# Side-chain swaps in a minibinder against bacterial NIF3

Our target was the bacterial NGG1p interacting factor, NIF3: MSRVKVVTFVPIESADKVRRALGVAGAGKIGEYSFCSYSVVGKGRFVPGANASPHIGEPGKSEVVEEERIEVVCEREDAKNVIAAMKETHPYEEVAFDIYPLFDEEDL

Our starting design was this 67-residue minibinder: REEEEEEEFREEAEEVLEEVEEEIEKSGDDPKEELALLMAAYRRLKSRYPSIDFSVEDVEEFVLSLQ

A model of the two together, with the target as the first chain:
């Protein structure tokens, strides 16, 4: 039984909808609890790529966005569904997310 | 038996789709989010019951029946 932790970074205004999708997809079941997740508010930083700057005047265009780092745990076999649901509700077309393998205590 | 699997499917589908209906109410009339929630539930149920024949439209109809 392997589990994974899925982590994604979501603008604050979209965090609730992404959390709902993760839970409906089956992530966040811990014993008798469902829809479990953890998150922290922070700052996402990026510079938009593909500087198609046909005109001058877009120098140093760093973006800072208030985001939630959302973490959920799910069974590895459910991860594709969880990630699909996350992407379908995430506001960005290019979604930042990570998948971490987890040890089970029983295997230690 | 197949009848037992179908009964298990119906029971789990009721639980999952009640969750979906509750979460759709929280979405605030966002059709794109509602579709994503329906799709998430569909894939979850299809993964667990691959031999049960049902469609996304069946999931949507079930959720509407809960309202």
């Amino acid at each position: 039984m392997s589990r994974v932790k899925v982590v994604t970074f979501v603008p604050i205004e979209s965090a609730d909808k992404v959390r709902r999708a993760l839970g409906v997809a089956g992530a966040g079941k811990i014993g008798e609890y469902s829809f479990c997740s953890y998150s922290v508010v922070g700052k996402g930083r990026f510079v938009p790529g593909a500087n198609a700057s046909p005109h001058i005047g877009e120098p140093g265009k760093s973006e800072v966005v208030e985001e939630e780092r959302i973490e959920v745990v799910c069974e590895r076999e459910d991860a594709k569904n969880v990630i699909a649901a996350m992407k379908e509700t995430h506001p960005y077309e290019e979604v930042a997310f990570d998948i971490y393998p987890l040890f089970d205590e029983e295997d230690l | 038996r197949e009848e037992e699997e179908e009964e298990e499917f119906r029971e789990e589908a009721e639980e999952v789709l009640e969750e979906v209906e509750e979460e759709i109410e929280k979405s605030g009339d966002d059709p794109k989010e509602e579709l994503a929630l329906l799709m998430a539930a569909y894939r979850r149920l299809k993964s667990r019951y691959p031999s049960i024949d049902f469609s996304v439209e069946d999931v949507e109809e079930f959720v509407l029946s809960l309202q």

Every structure and binding outcome you'll meet here was computed, and none was measured.

Let's begin with the site. On the target, a helix presented the basic residues K17 and R20 beside a small nonpolar patch of A21, V24 and A25. Nearby loops contributed G26 and F35, and another helical stretch supplied N81 and E88.

From the binder's first helix, E19, V20, E23 and K26 lay along target F35, V24 and R20. Binder D30, in a loop, and E33, in the second helix, formed salt bridges with target K17 and R20, respectively. Farther along, binder L37, A40 and R44 covered the nonpolar patch, while R43 paired with target E88. Each candidate was made from, and compared with, the best design so far, which I'll call the working design.

## E19I and S47L

The pair E19I and S47L is worth a look, because it hardly moved predicted binding. In the binder's first helix, isoleucine rested against target F35, as the glutamate had. In the second helix, S47 had only grazed target N81, whereas the longer leucine reached target E77.

Elsewhere, binder E23, K26 and R43 lost their packing against target V24, R20 and N81, respectively. Gains and losses may have cancelled, and neither swap was kept.

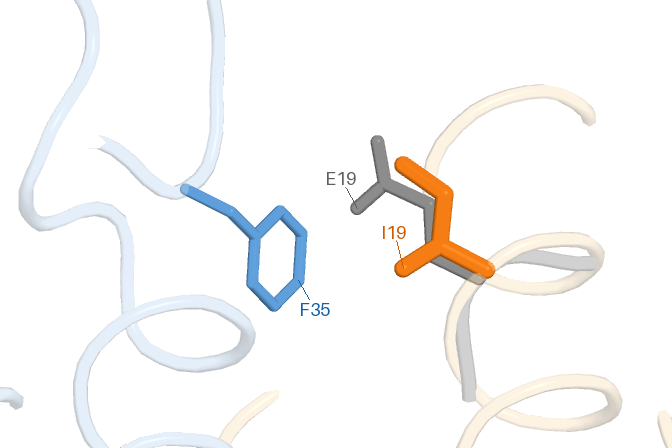
E19I is shown beside target F35, with the old side chain in gray, the new one in orange and the target residue in blue. Throughout, dashed lines are the polar contacts of just the one model drawn; the text goes by what most predictions agree on, which may be fewer bonds.

## E19L and K26A

Together, E19L and K26A were expected to weaken binding. Both positions lay in the binder's first helix, where E19 had touched target F35 and K26 had leaned on target R20. Alanine lacks lysine's reach, but this candidate could not be placed reliably on the target, so I can't tell you which contacts survived. The working design stayed as it was.

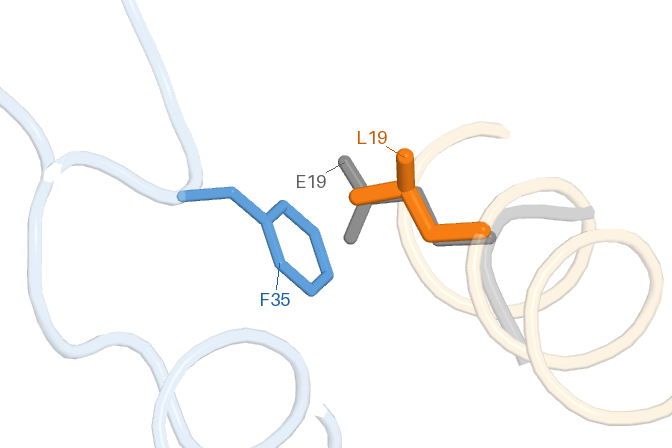
The binder's E19L swap is shown with target F35.

## E19L alone

The model suggested that E19L by itself left affinity lower than before. So the leucine did not need K26A to do harm. You might have expected it to suit the ring of target F35 better than glutamate did, yet no dependable bound arrangement emerged.

Isoleucine had been tolerated here, though in company with S47L, so losing the charge may not have been the whole story. Side-chain shape could also have mattered. The swap was dropped.

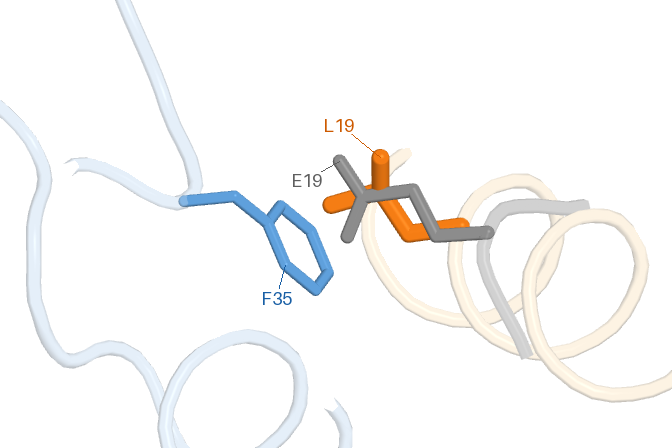
Target F35 appears next to binder position 19 in this view of E19L.

## A41W

The A41W variant was predicted to leave the binder far less able to bind the target. In the second helix, A41 had only brushed target V24. A light contact can look like spare room, but with tryptophan there the complex had no convincing structure. I'd infer that the bulky indole could not fit where the helix approached the target. It was not carried forward.

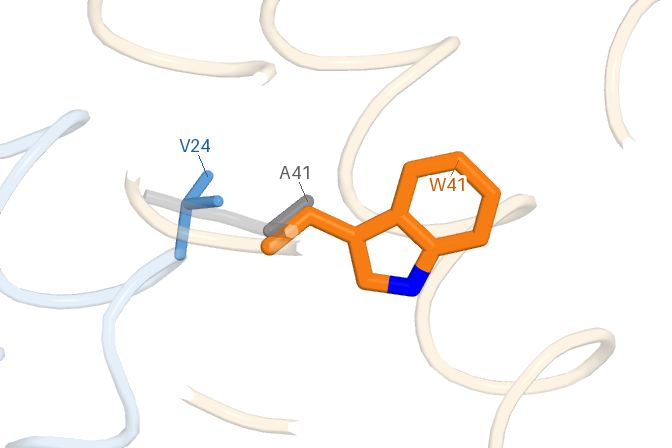
This close-up shows the binder's A41W swap and target V24.

## K26D and R43Q

Computed affinity following K26D and R43Q turned out much lower. Binder K26 had rested on target R20, while R43, in the second helix, had lain against target N81 and formed a salt bridge with E88.

Aspartate might seem a natural partner for an arginine, but it is short, and neutral glutamine cannot keep a salt bridge. With no trustworthy structure and both swaps made at once, I can't divide the blame. Both were set aside.

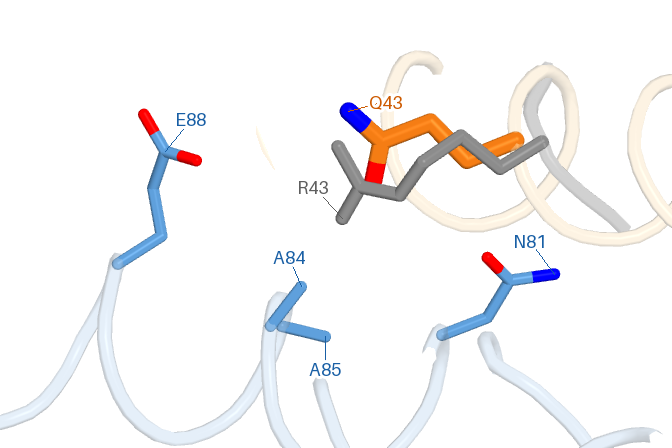
The binder's R43Q swap is shown among target N81, A84, A85 and E88.

## R43H

Within the binding region, R43H strongly disfavored predicted binding. This time position 43 changed alone. Histidine is shorter than arginine and mostly uncharged at neutral pH, so it probably could not replace the salt bridge to target E88. The same reasoning would fit glutamine, although the new contacts were again too uncertain to read. The working design kept its arginine.

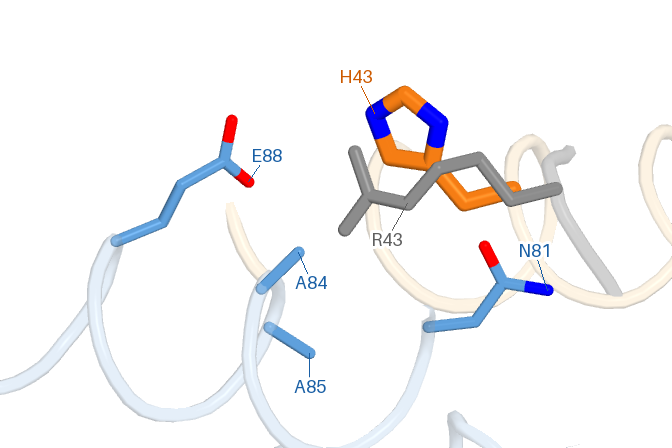
Target N81, A84, A85 and E88 are drawn around the binder's R43H swap.

## E23K and E33L

Now consider E23K with E33L, a pair that impaired modelled binding. In the first helix, binder E23 had stretched across target R20, V24 and F35. In the second, E33 had touched target K17 and formed the salt bridge with R20.

The swaps removed negative charge and added a lysine beside a basic part of the target. That mismatch is a plausible cause, but there was no reliable complex to check it against, and neither swap was made alone. The candidate went no further.

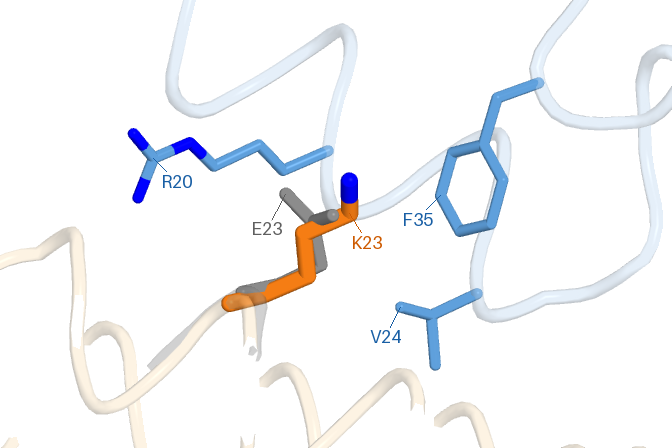
The binder's E23K swap appears with target R20, V24 and F35.

## D30P

D30P was expected to weaken binding severely. This aspartate sat in the loop between the binder's first and second helices, paired with target K17. Proline removes the charge and restricts the backbone, so it may have cost the salt bridge, the loop's shape, or both. The binder's placement was too doubtful to distinguish these possibilities, and D30 stayed.

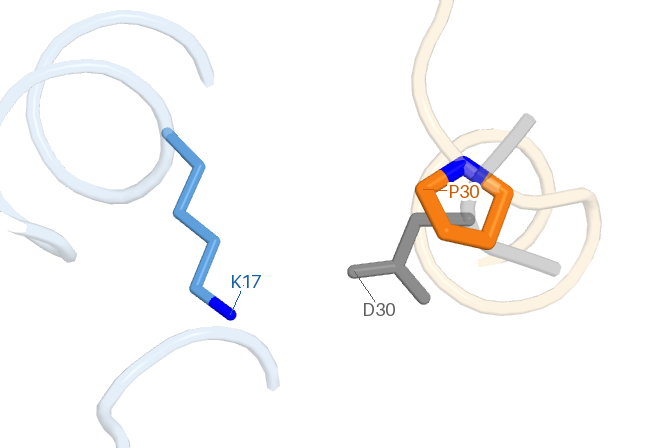
Here the binder's D30P swap is drawn with target K17.

## A41G

The model suggested that A41G left affinity higher than before. Like alanine, glycine made only glancing contact with target V24. Elsewhere, binder V20 came away from target V24, and binder K26 from target R20, so the contacts don't explain the gain.

One reading fits both this result and the tryptophan: the second helix may have settled more comfortably with less bulk at position 41. A41G entered the working design.

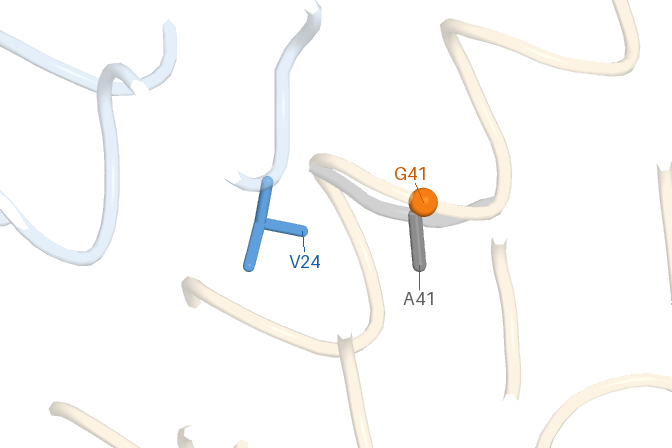
Target V24 is shown beside the binder's A41G swap.

## E23A

The E23A variant was predicted to leave the binder better able to bind the target. Where glutamate had spanned target R20, V24 and F35 from the first helix, alanine touched only R20.

Why might less contact help? Holding a carboxylate against valine and phenylalanine can carry a cost in lost hydration, and alanine avoids that while favoring a helix. The earlier lysine would have been long and charged too. E23A joined A41G in the working design.

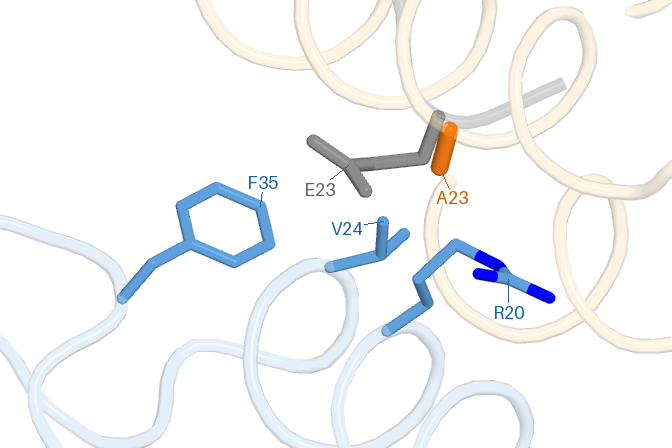
This view shows the binder's E23A swap with target R20, V24 and F35.

## S27A

Predicted affinity following S27A turned out essentially unchanged. Near the end of the binder's first helix, serine had just skimmed target R20, and alanine did the same. The hydroxyl apparently contributed little there, and the swap was not adopted.

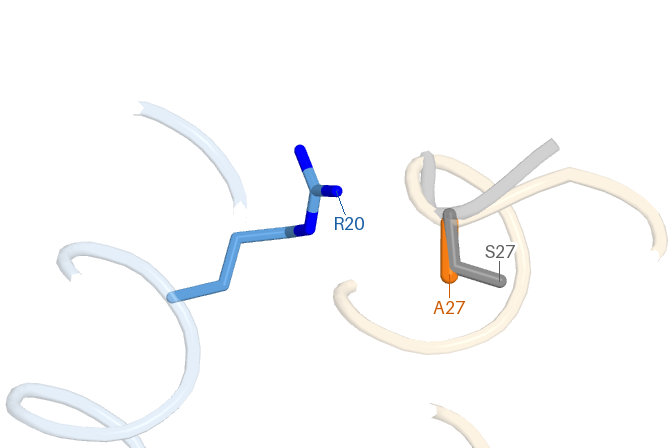
The binder's S27A swap is pictured beside target R20.

## A23G and R43I

At the binding face, A23G with R43I heavily disfavored computed binding. In the working design, A23 had rested against target R20, and R43 had made a hydrogen bond to target N81 alongside its salt bridge with E88.

Isoleucine's side chain can make neither polar interaction, and glycine may have loosened the first helix. No credible bound structure was available to separate these effects, though the result agreed with the other replacements of R43. Neither swap was retained.

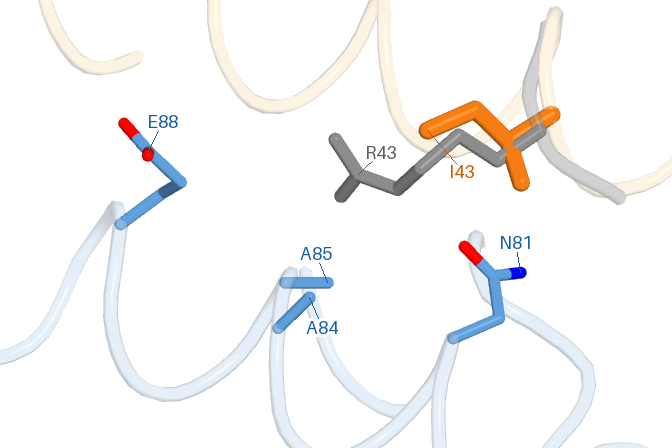
The binder's R43I swap is drawn with target N81, A84, A85 and E88.

## A40M

A40M deserves a look, because it impaired predicted binding. In the second helix, alanine had sat on target V24 and A25, with its backbone hydrogen-bonded to target N81. Methionine exchanged those contacts for target A21 and A85.

Binder A23 gained contact with target F35, but L37 lost target A21, and R43 lost its hydrogen bond to target N81. The long, flexible side chain seems to have reached new partners at the expense of the patch beneath it. The working design was unchanged.

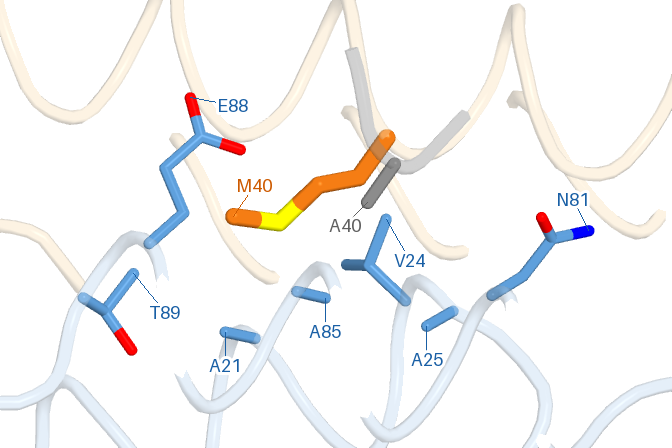
The binder's A40M swap is shown among target A21, V24, A25, N81, A85, E88 and T89.

## E22Y and A40I

E22Y and A40I together were expected to improve binding. In the first helix, E22 had had no lasting partner on the target, whereas tyrosine lay against target F35. In the second, isoleucine kept alanine's contacts with target V24 and A25 and added A21 and A85, though the backbone hydrogen bond to N81 was gone.

The surrounding changes matched those seen with methionine: binder A23 gained target F35, L37 lost target A21, and R43 lost its hydrogen bond to target N81. Compact, branched isoleucine may have filled the patch better, and the aromatic pairing may have helped, but neither swap can claim the credit alone. Both entered the working design.

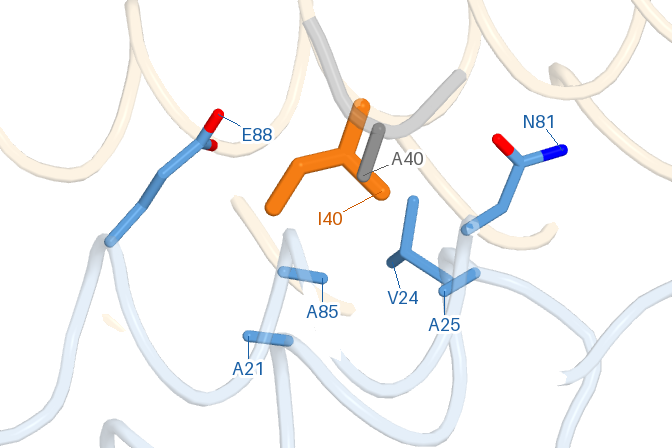
Target A21, V24, A25, N81, A85 and E88 surround the binder's A40I swap.

## L35R and M39R

The model suggested that L35R with M39R left affinity about where it was. Both positions lay in the binder's second helix, and neither engaged the target consistently before or after. The added positive charges presumably had little to act on, and the pair was not kept.

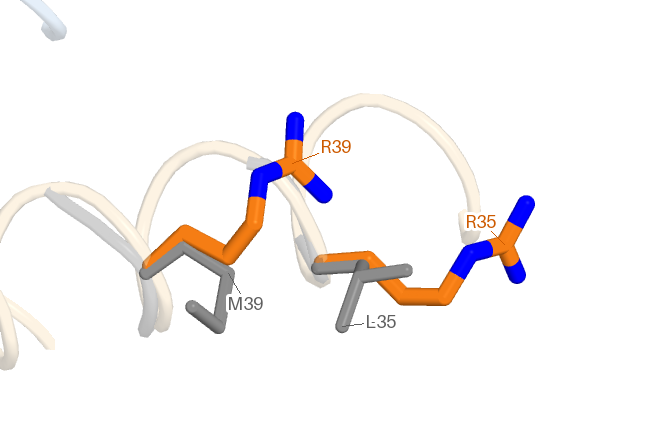
The binder's M39R and L35R swaps are shown with no target residue near enough to draw.

## A36L

The A36L variant was predicted to leave the binder about as able to bind as before. Alanine at this second-helix position had made no persistent contact, while leucine reached target E88 and T89. Those are polar partners, which may be why extra nonpolar contact brought no clear reward. The working design retained A36.

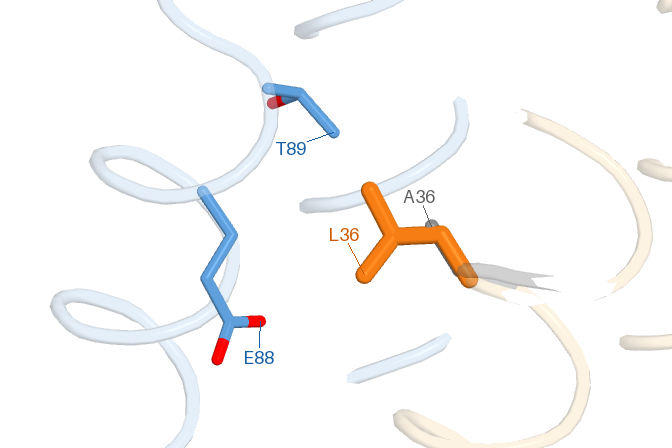
The binder's A36L swap appears alongside target E88 and T89.

## L64N

Modelled affinity following L64N turned out much the same. This position belonged to the binder's third helix, and neither leucine nor asparagine held any regular contact with the target. That probably explains why a substantial change in polarity mattered so little. The swap was left out.

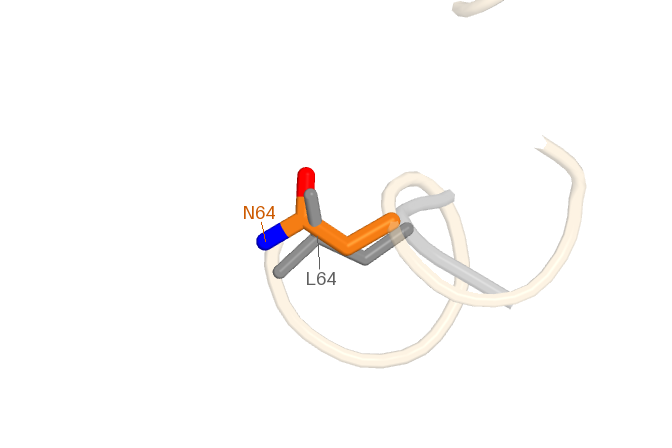
The binder's L64N swap is shown without target residues, as none lies close enough.

## What this target wants from a binder

The best design overall carried E22Y, E23A, A40I and A41G: REEEEEEEFREEAEEVLEEVEYAIEKSGDDPKEELALLMIGYRRLKSRYPSIDFSVEDVEEFVLSLQ

It was predicted to bind far better than the starting design, and its interface was modelled with confidence.

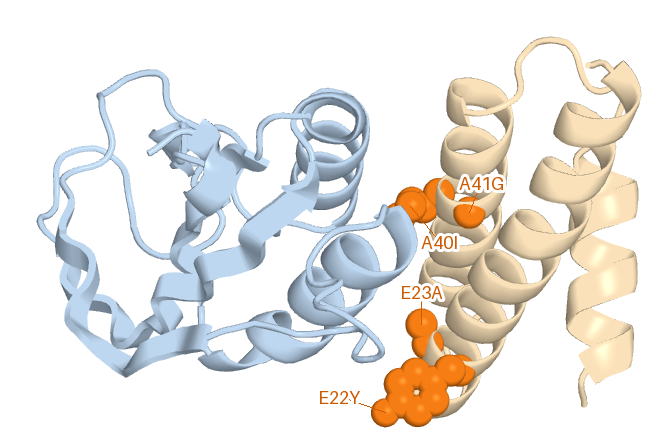
The whole final complex is shown with the target in pale blue, the binder in pale orange and the side chains that differ from the start as orange spheres.

So what should you take away? At the center, the predictions favored a close nonpolar fit, with binder L37 against target R20 and V24, and branched I40 across target A21, V24, A25 and A85. They favored small residues nearby, glycine at binder position 41 and alanine at 23. An aromatic residue at binder position 22 met target F35, although its benefit was seen only together with I40.

Around that center, they favored complementary charges. Binder E33 paired with target R20, binder E15 and E19 with target K29, and binder R48 with target E77. Binder R44 hydrogen-bonded to the backbone of target V24, despite sitting near the like charge of target K29. The long, positive side chain of binder R43 reached target E88, and every candidate that replaced it fared far worse.

Finally, the predictions argued against tryptophan at binder position 41, methionine at 40, leucine at 19 and proline at 30, and against changing E23 and E33 together to lysine and leucine. Swaps away from the interface made little difference. What they favored was side chains sized to the target's small nonpolar patch, with the surrounding salt bridges in place.